# Substitutions in a minibinder against a Paenibacillus core-binding domain protein

The binder covered a mostly helical surface near the C-terminal end of the target sequence, where leucine, isoleucine and tyrosine side chains lay among glutamates and lysines. The target was a core-binding (CB) domain-containing protein from Paenibacillus, and the 73-residue minibinder met it with two helices. All structures and changes in binding described here were computed, not measured.

Target sequence: MSIPSIENIIKIDFIKYLDNKENPISLRTKQRYLSDINYYVEHYIINSNVINGLDKFFVTRDILSFLNKRKSSTARATVMNFISFLKEYGHLTSIKYLELTDYLKSLRPTIIEKQMQFFTDEQLSFLLNNRIFYSKKDSEEARTLLPLLLILSSQLIFEQDHLIKLNWSDVDLDKKRIRNLRKDSLAYEWINIDDALCQMLIEQRQKTNFITITTPVLTYKGERLDNSKINSLLSILKRKYNLNILKTSTDIQKINRSRILQDLNNSKGATTIEIIKITGLTKNTQLEHALEEYLLNEYSKMSSDI

Starting binder: MEKEKEKKEEILDKFFEKFLERMAKRILKKIFKKNKKNGDDSDDDFDAEIIIKVLIKLIEIFLPAYEKLAKDI

A model of the two together, with the target as the first chain:
Amino acid sequence: MSIPSIENIIKIDFIKYLDNKENPISLRTKQRYLSDINYYVEHYIINSNVINGLDKFFVTRDILSFLNKRKSSTARATVMNFISFLKEYGHLTSIKYLELTDYLKSLRPTIIEKQMQFFTDEQLSFLLNNRIFYSKKDSEEARTLLPLLLILSSQLIFEQDHLIKLNWSDVDLDKKRIRNLRKDSLAYEWINIDDALCQMLIEQRQKTNFITITTPVLTYKGERLDNSKINSLLSILKRKYNLNILKTSTDIQKINRSRILQDLNNSKGATTIEIIKITGLTKNTQLEHALEEYLLNEYSKMSSDI
Amino acid sequence: MEKEKEKKEEILDKFFEKFLERMAKRILKKIFKKNKKNGDDSDDDFDAEIIIKVLIKLIEIFLPAYEKLAKDI
């Protein structure tokens, strides 16, 4: 089979297969699948000496190499869809189809299913209680804002969108509480905050001019934060502590799920109701990740006991 | 009102049902996938003892939360 024939099969038959699936896929997903399979052809088919038919299009060693080298979140799905396409169009026997799909299943825990990452208790304590963020190289505004961002994220279990939307009208310093920005009927209306966070907010408020109902708590150069600025501020942590302390990037979601997991571990699951009263149940992915990790660890303990 | 309370309870029940089902599926899927990796490659992906243990643990965690939230309605 010539290279032009393979290219036509991809551009015509595979596209038709994808368009005719029972569950529709987005145009963007289809384009990513095509990009992935073209990468595979360029690096594994064209650089081979011979292709002896489409039943040998995939070789297990090449699949492994492709999945390790292709930095695409859709790479495994592309291989699976193309295998299914080859079977449906009569290019794979049932035996070869099972061989390839079983091989892909065997790779899942290593390549496709990334384990959800959590901070250890020591890492979380370092992020929330360490005041060495005050480097001469950082702007005074960034040095003040970053610790406040981290503590708000941890104590309130706020997502980035909540941190952006937080206004001074939501902060009740007299009663040491912050309005819960999650509009969930199961959640508290107000979340109590500790004295340390309250003091940080007092200091931040003293620097804020002309407070109205919509004046944001978190600002940079006079403007409300957006997602890009928050991510930039968090990247400072990686640059400054690009040692064994953190090892991975820091994001608000990781802080949230790590704090929840810490509470679950310390209470043996008993704090689940309190977490639900803070976060609600609607779209609470980080609670689900933390509960999953906690329960998997508990199951592992039960399995290893005699 | 009695009808308003019944609607809130129905919403709470449906929400907990979906949440617990989703959590049980995800946890059991990971447990059975891990067992399959350790060389137990059987089409019987379920073990009644494992399923029961996971369900018991989920009930232990979520039943008190459900009861507390239901009383708040």

Each candidate was built from and compared with the reference, meaning the best design up to that point. Substitutions were always in the binder, and every residue numbered above 73 belongs to the target.

## 1. Lys37→Glu

Lys37→Glu was predicted to have little effect on binding. This helix 1 position made no lasting contact with the target, whichever charge it carried. The binder shifted, and its Phe16 and Phe19 left target Leu281 at no evident cost. The starting design remained the reference.

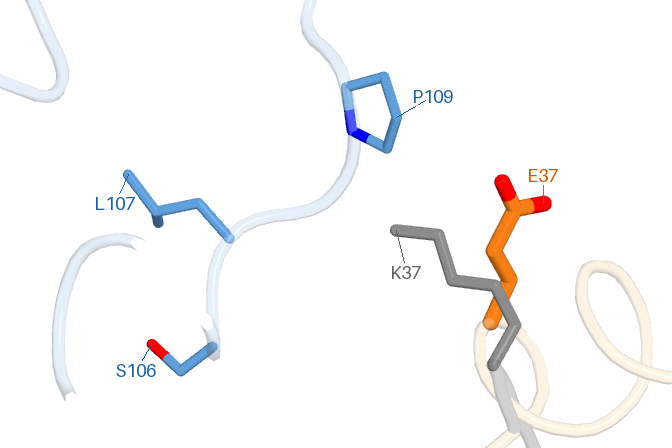
Lys37→Glu, with the old side chain in gray, the new one in orange, and target Ser106, Leu107 and Pro109 in blue. Dashes in these pictures mark polar contacts in a single prediction; the discussion ignores those that don't recur across predictions.

## 2. Leu69→Tyr

In this model, Leu69→Tyr appeared to leave the binder no better or worse at binding the target. Near the end of helix 2, leucine lay against target Leu186, Ile273 and Lys277. Tyrosine kept those partners, reached Ile276 and hydrogen-bonded to the Leu186 backbone. The added contacts brought no clear benefit, and leucine stayed.

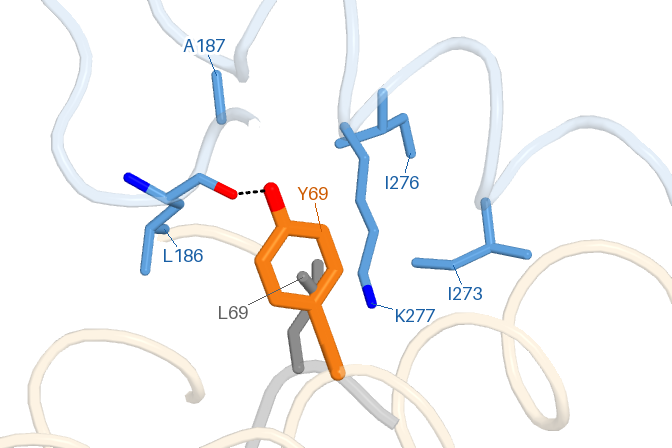
Leu69→Tyr among target Leu186, Ile273, Ile276 and Lys277.

## 3. Lys57→Arg and Ala65→His

Our model suggested that Lys57→Arg with Ala65→His, both in helix 2, did not appreciably affect recognition of the target. Lys57 had touched target Leu295 and formed a salt bridge with Glu298, whereas arginine rested on Tyr299 and Met302. Histidine exchanged alanine's contact with target Ile273 for Gly269, Ala270 and a hydrogen bond to the Lys268 backbone. The binder also moved, and neither substitution was kept.

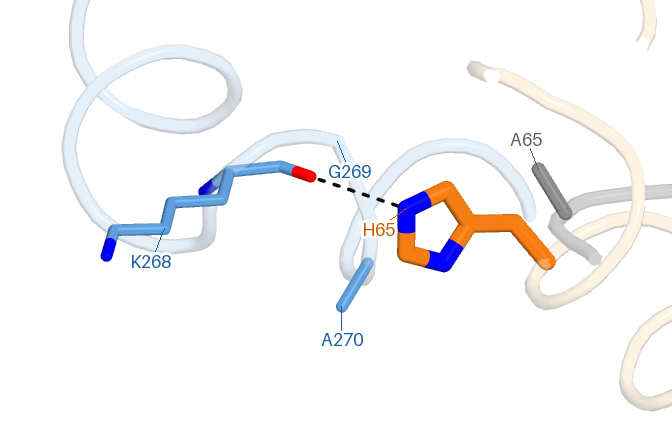
Ala65→His near target Lys268, Gly269 and Ala270, with the old binder overlaid on the new pose.

## 4. Lys34→Ile

Lys34→Ile improved predicted binding. In helix 1, lysine had only grazed target Ser300, and isoleucine had no stable partner. The binder settled differently: Val54 gained target Tyr299 and Ile61 traded Leu295 for Gly269, while Ile27 left Glu292 and Ile31 left Leu296. The benefit may therefore have been indirect, through the seating of the helices. This candidate became the reference.

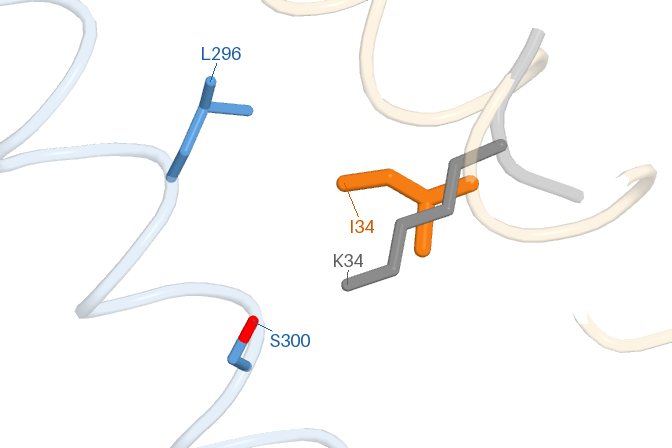
Lys34→Ile with target Leu296 and Ser300.

## 5. Lys53→Ile

In this model, Lys53→Ile appeared to leave the binder worse at binding the target. Either side chain reached from helix 2 to target Met302. However, binder Val54 lost Tyr299 and Ile61 returned from Gly269 to Leu295. That partial reversal of the previous rearrangement may explain the decline. Lys53 was retained.

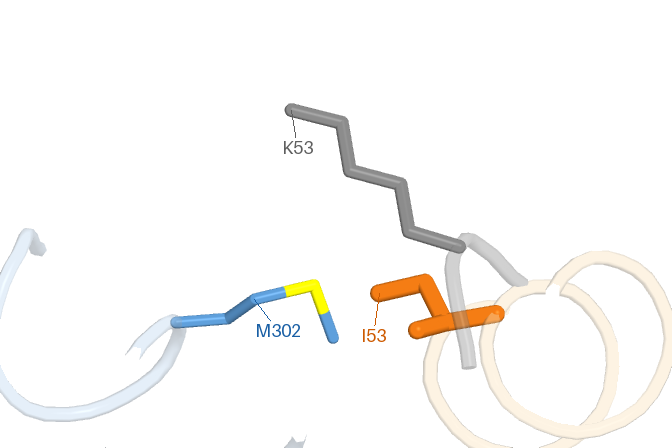
Lys53→Ile beside target Met302.

## 6. Ile50→Lys

Our model suggested that Ile50→Lys enhanced recognition of the target. Isoleucine in helix 2 had touched target Tyr299, Met302 and Ser303. Lysine kept Tyr299 and Met302, and binder Val54 also reached Met302. Lysine can pack with its hydrocarbon stem while leaving its charge in water, which may have suited this edge of the site. Lys50 was carried forward.

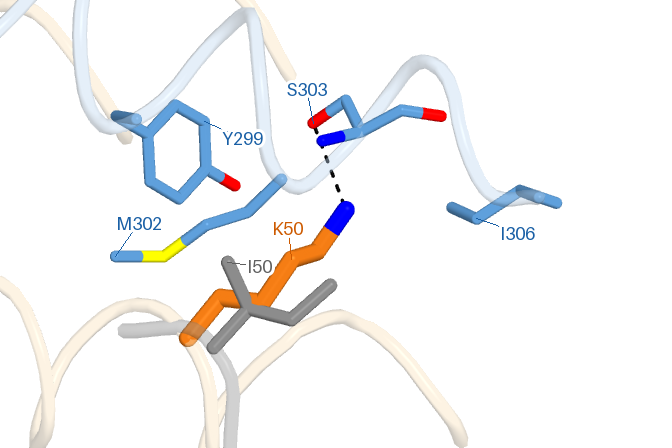
Ile50→Lys with target Tyr299, Met302, Ser303 and Ile306.

## 7. Ile31→Tyr

Ile31→Tyr was predicted to weaken binding greatly. Isoleucine in helix 1 sat against target Tyr299, and tyrosine kept that contact while adding a hydrogen bond to it. The contacts did not explain the loss, although a long aromatic side chain may have fitted poorly in a space suited to isoleucine. The candidate was dropped.

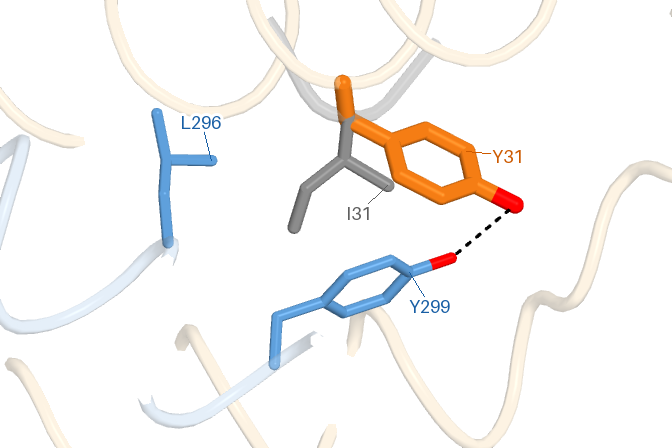
Ile31→Tyr next to target Leu296 and Tyr299.

## 8. Arg26→Gln

In this model, Arg26→Gln appeared to leave binding about where it was. From helix 1, arginine formed salt bridges with target Glu288 and Glu292 and a hydrogen bond to His289, while glutamine merely brushed Glu292. Exposed ion pairs compete with water, so these may have contributed little overall. The reference kept Arg26.

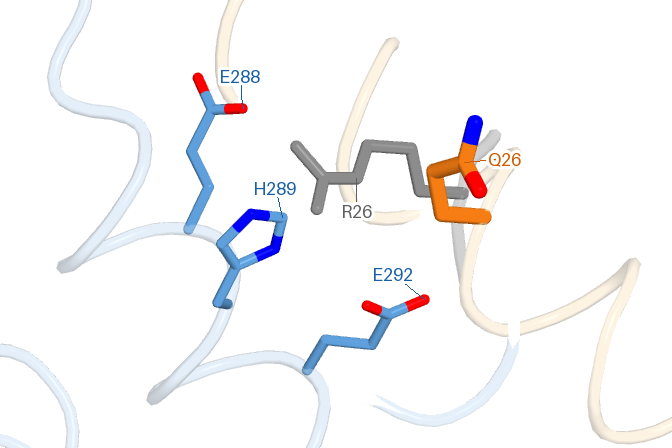
Arg26→Gln with target Glu288, His289 and Glu292.

## 9. Phe19→Trp and Phe62→Arg

Our model suggested that Phe19→Trp with Phe62→Arg hindered recognition of the target. In helix 1, tryptophan kept target Glu288 and Leu291, added Ile276, Leu281 and Leu287, and hydrogen-bonded to Glu288. In helix 2, arginine gave up phenylalanine's contacts with target Thr272 and Leu291, and neighboring Ile61 lost Gly269 and Tyr294. Either the extra bulk or a charge near nonpolar surface could have been responsible. Both substitutions were discarded.

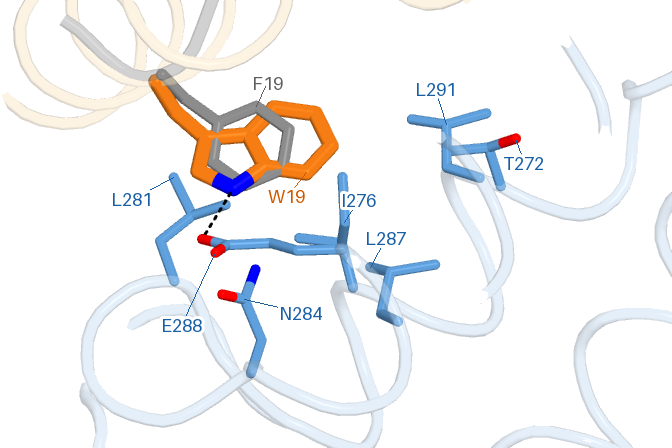
Phe19→Trp among target Ile276, Leu281, Leu287, Glu288 and Leu291.

## 10. Arg22→Lys and Phe46→Lys

Arg22→Lys with Phe46→Lys improved computed binding. Lys22 in helix 1 preserved the salt bridge with target Glu288 and also packed against it. Lys46 in helix 2 reached target Ser304, where phenylalanine had made no consistent contact, and binder Asn35 gained a hydrogen bond to Tyr299. Neither substitution was tested alone, so the gain belonged to the pair, and both entered the reference.

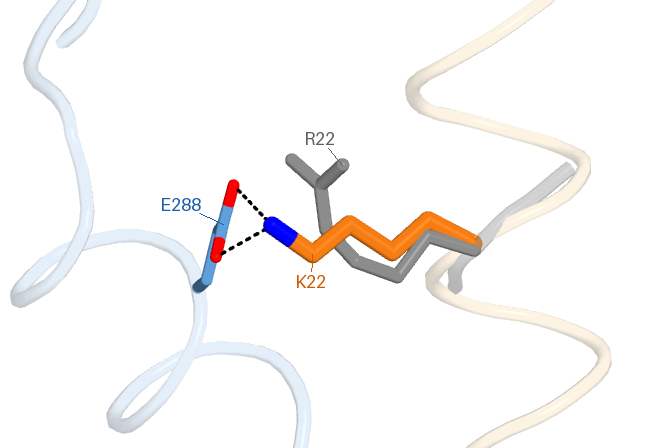
Arg22→Lys beside target Glu288.

## 11. Ile27→Val and Phe62→Leu

In this model, Ile27→Val with Phe62→Leu appeared to leave the binder better at binding the target. Valine in helix 1 held the same target partners, Glu292 and Leu295. Leucine in helix 2 lost Leu291 and only skimmed Thr272. Elsewhere, binder Phe16, Val54 and Lys68 gained target Ile276, Leu295 and Ile273, respectively. Together, the smaller nonpolar side chains may have let other residues settle closer. Both were carried forward.

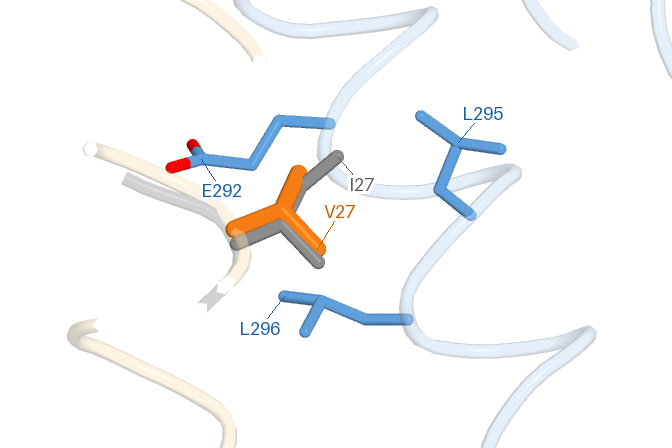
Ile27→Val with target Glu292, Leu295 and Leu296.

## 12. Ile11→Lys

Our model suggested that Ile11→Lys made little difference to recognition of the target. Early in helix 1, isoleucine had scarcely reached target Leu281, whereas the longer lysine lay against it. This peripheral contact apparently added little, and the reference was unchanged.

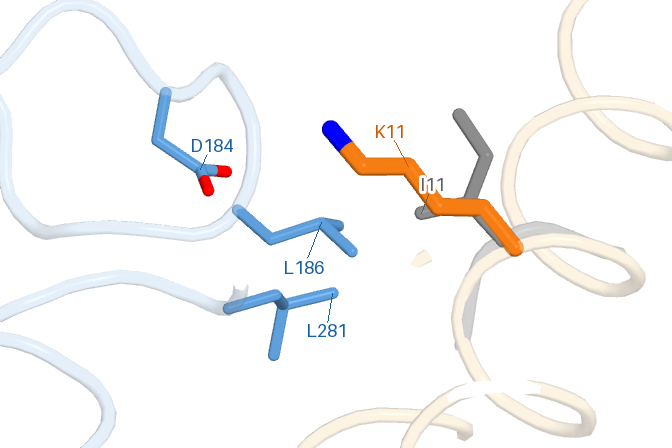
Ile11→Lys near target Asp184, Leu186 and Leu281.

## 13. Ala65→Gln and Lys68→Asn

Ala65→Gln with Lys68→Asn was predicted to weaken binding. Both original helix 2 residues rested on target Ile273. Glutamine kept that contact, added Thr272 and hydrogen-bonded to the backbone of Ala270 and Ile273, while the shorter asparagine lost touch with the target. The lost packing or the cost of burying a polar amide may have outweighed the new bonds. Neither substitution was adopted.

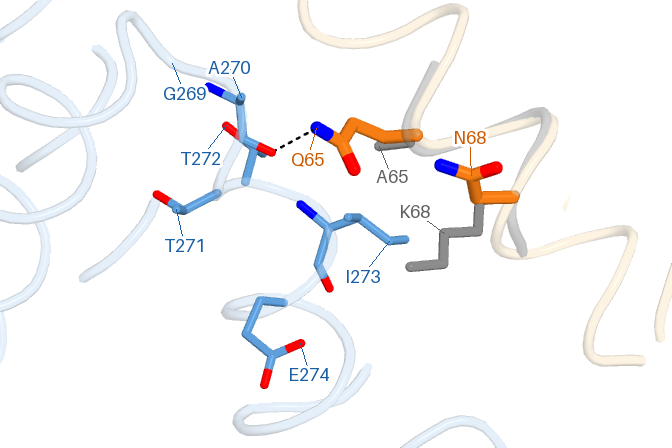
Ala65→Gln and Lys68→Asn along target residues Gly269 to Glu274.

## 14. Glu49→Ile

In this model, Glu49→Ile appeared to make the binder neither better nor worse at binding. Glutamate in helix 2 had marginal contact with target Ser304. Isoleucine packed against Ser304 and Ile306, and binder Lys53 gained hydrogen bonds to Ser303 and the Asp305 backbone. These partners lay in the target's terminal loop, whose likely flexibility may have limited their value. Glu49 stayed.

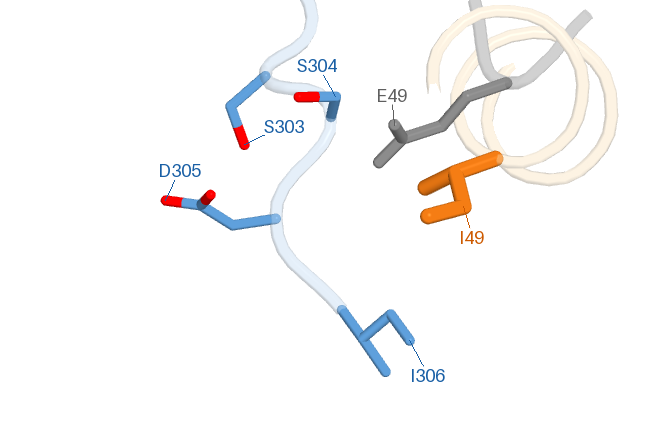
Glu49→Ile with target Ser303, Ser304, Asp305 and Ile306.

## 15. Ile11→Lys and Asp47→Gln

Our model suggested that Ile11→Lys with Asp47→Gln left recognition of the target essentially unchanged. Lys11 again made fuller contact with target Leu281 and this time formed a salt bridge with Asp184. In helix 2, both aspartate and glutamine at position 47 only grazed target Tyr299. The pair was not kept.

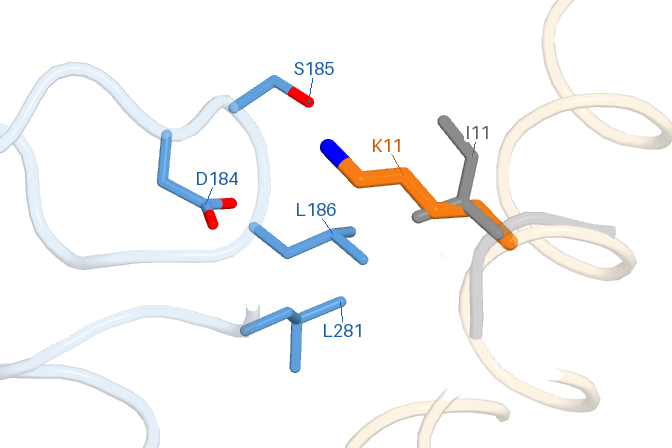
Ile11→Lys with target Asp184, Ser185, Leu186 and Leu281.

## 16. Ala24→Thr and Asp47→Gln

Ala24→Thr with Asp47→Gln had no clear effect on predicted binding. Position 24 in helix 1 had no regular target partner before or after, and position 47 remained at the fringe of target Tyr299. The interface was much the same, and the reference stood.

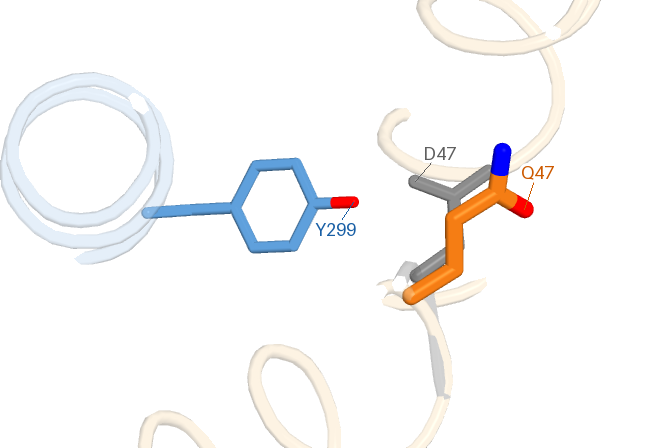
Asp47→Gln near target Tyr299.

## 17. Ile31→Leu and Leu58→Ile

In this model, Ile31→Leu with Leu58→Ile appeared to leave the binder far worse at binding the target. Position 31 in helix 1 still met target Tyr299, and position 58 in helix 2 still met Leu295. However, binder Asn35 lost its hydrogen bond to Tyr299, and Val54 lost Leu295. Only side-chain branching had changed, suggesting that shape mattered at one or both positions. The candidate was set aside.

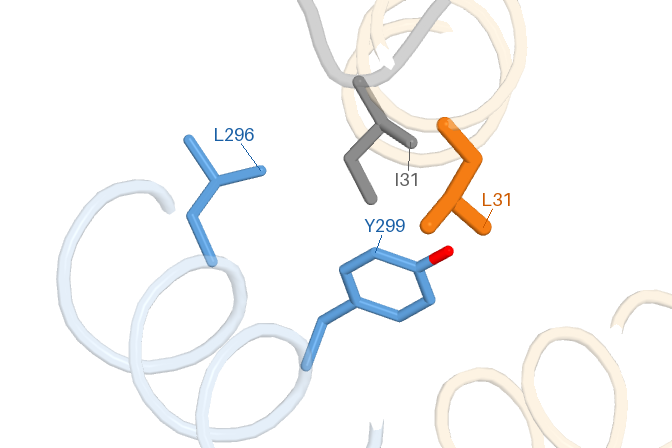
Ile31→Leu next to target Leu296 and Tyr299.

## The resulting design and the target's preferences

Candidate 11 was the best design overall, with far better predicted binding than the start and a confidently modeled interface. It carried Arg22→Lys, Ile27→Val, Lys34→Ile, Phe46→Lys, Ile50→Lys and Phe62→Leu.

Final binder: MEKEKEKKEEILDKFFEKFLEKMAKRVLKKIFKINKKNGDDSDDDKDAEKIIKVLIKLIEILLPAYEKLAKDI

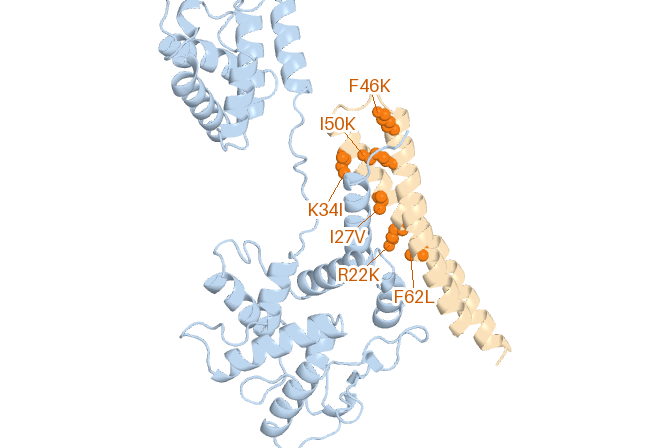
The final complex, with the target in pale blue, the binder in pale orange and the side chains that differ from the start as orange spheres.

The predictions favored a closely fitted nonpolar face along the target helix bearing Leu291, Tyr294, Leu295 and Tyr299. Binder Phe19, Met23, Val27, Ile31, Val54, Leu58 and Ile61 supplied it. Beside them, binder Phe15 and Phe16 covered target Leu281 and Ile276, while Ala65, Lys68 and Leu69 surrounded Ile273. Several of these positions were never varied, so their roles were inferred from contacts alone.

Around this core, the favored design used charged side chains. Binder Lys22, Arg26, Lys30 and Lys57 paired with target Glu288, Glu292 and Glu298, although Arg26 was replaceable by glutamine, and binder Asp72 paired with Lys277. Lysine was preferred to isoleucine at binder positions 50 and 53, beside target Met302, while the reverse held at position 34, just off the interface.

Above all, the predictions favored keeping isoleucine at binder position 31, since both candidates that replaced it fell sharply, one of them with no other substitution. They supported the smaller nonpolar pair Val27 and Leu62, and argued against Trp19 with Arg62 or Gln65 with Asn68. Extra hydrogen bonds or salt bridges at the rim were no reliable route to better predicted binding.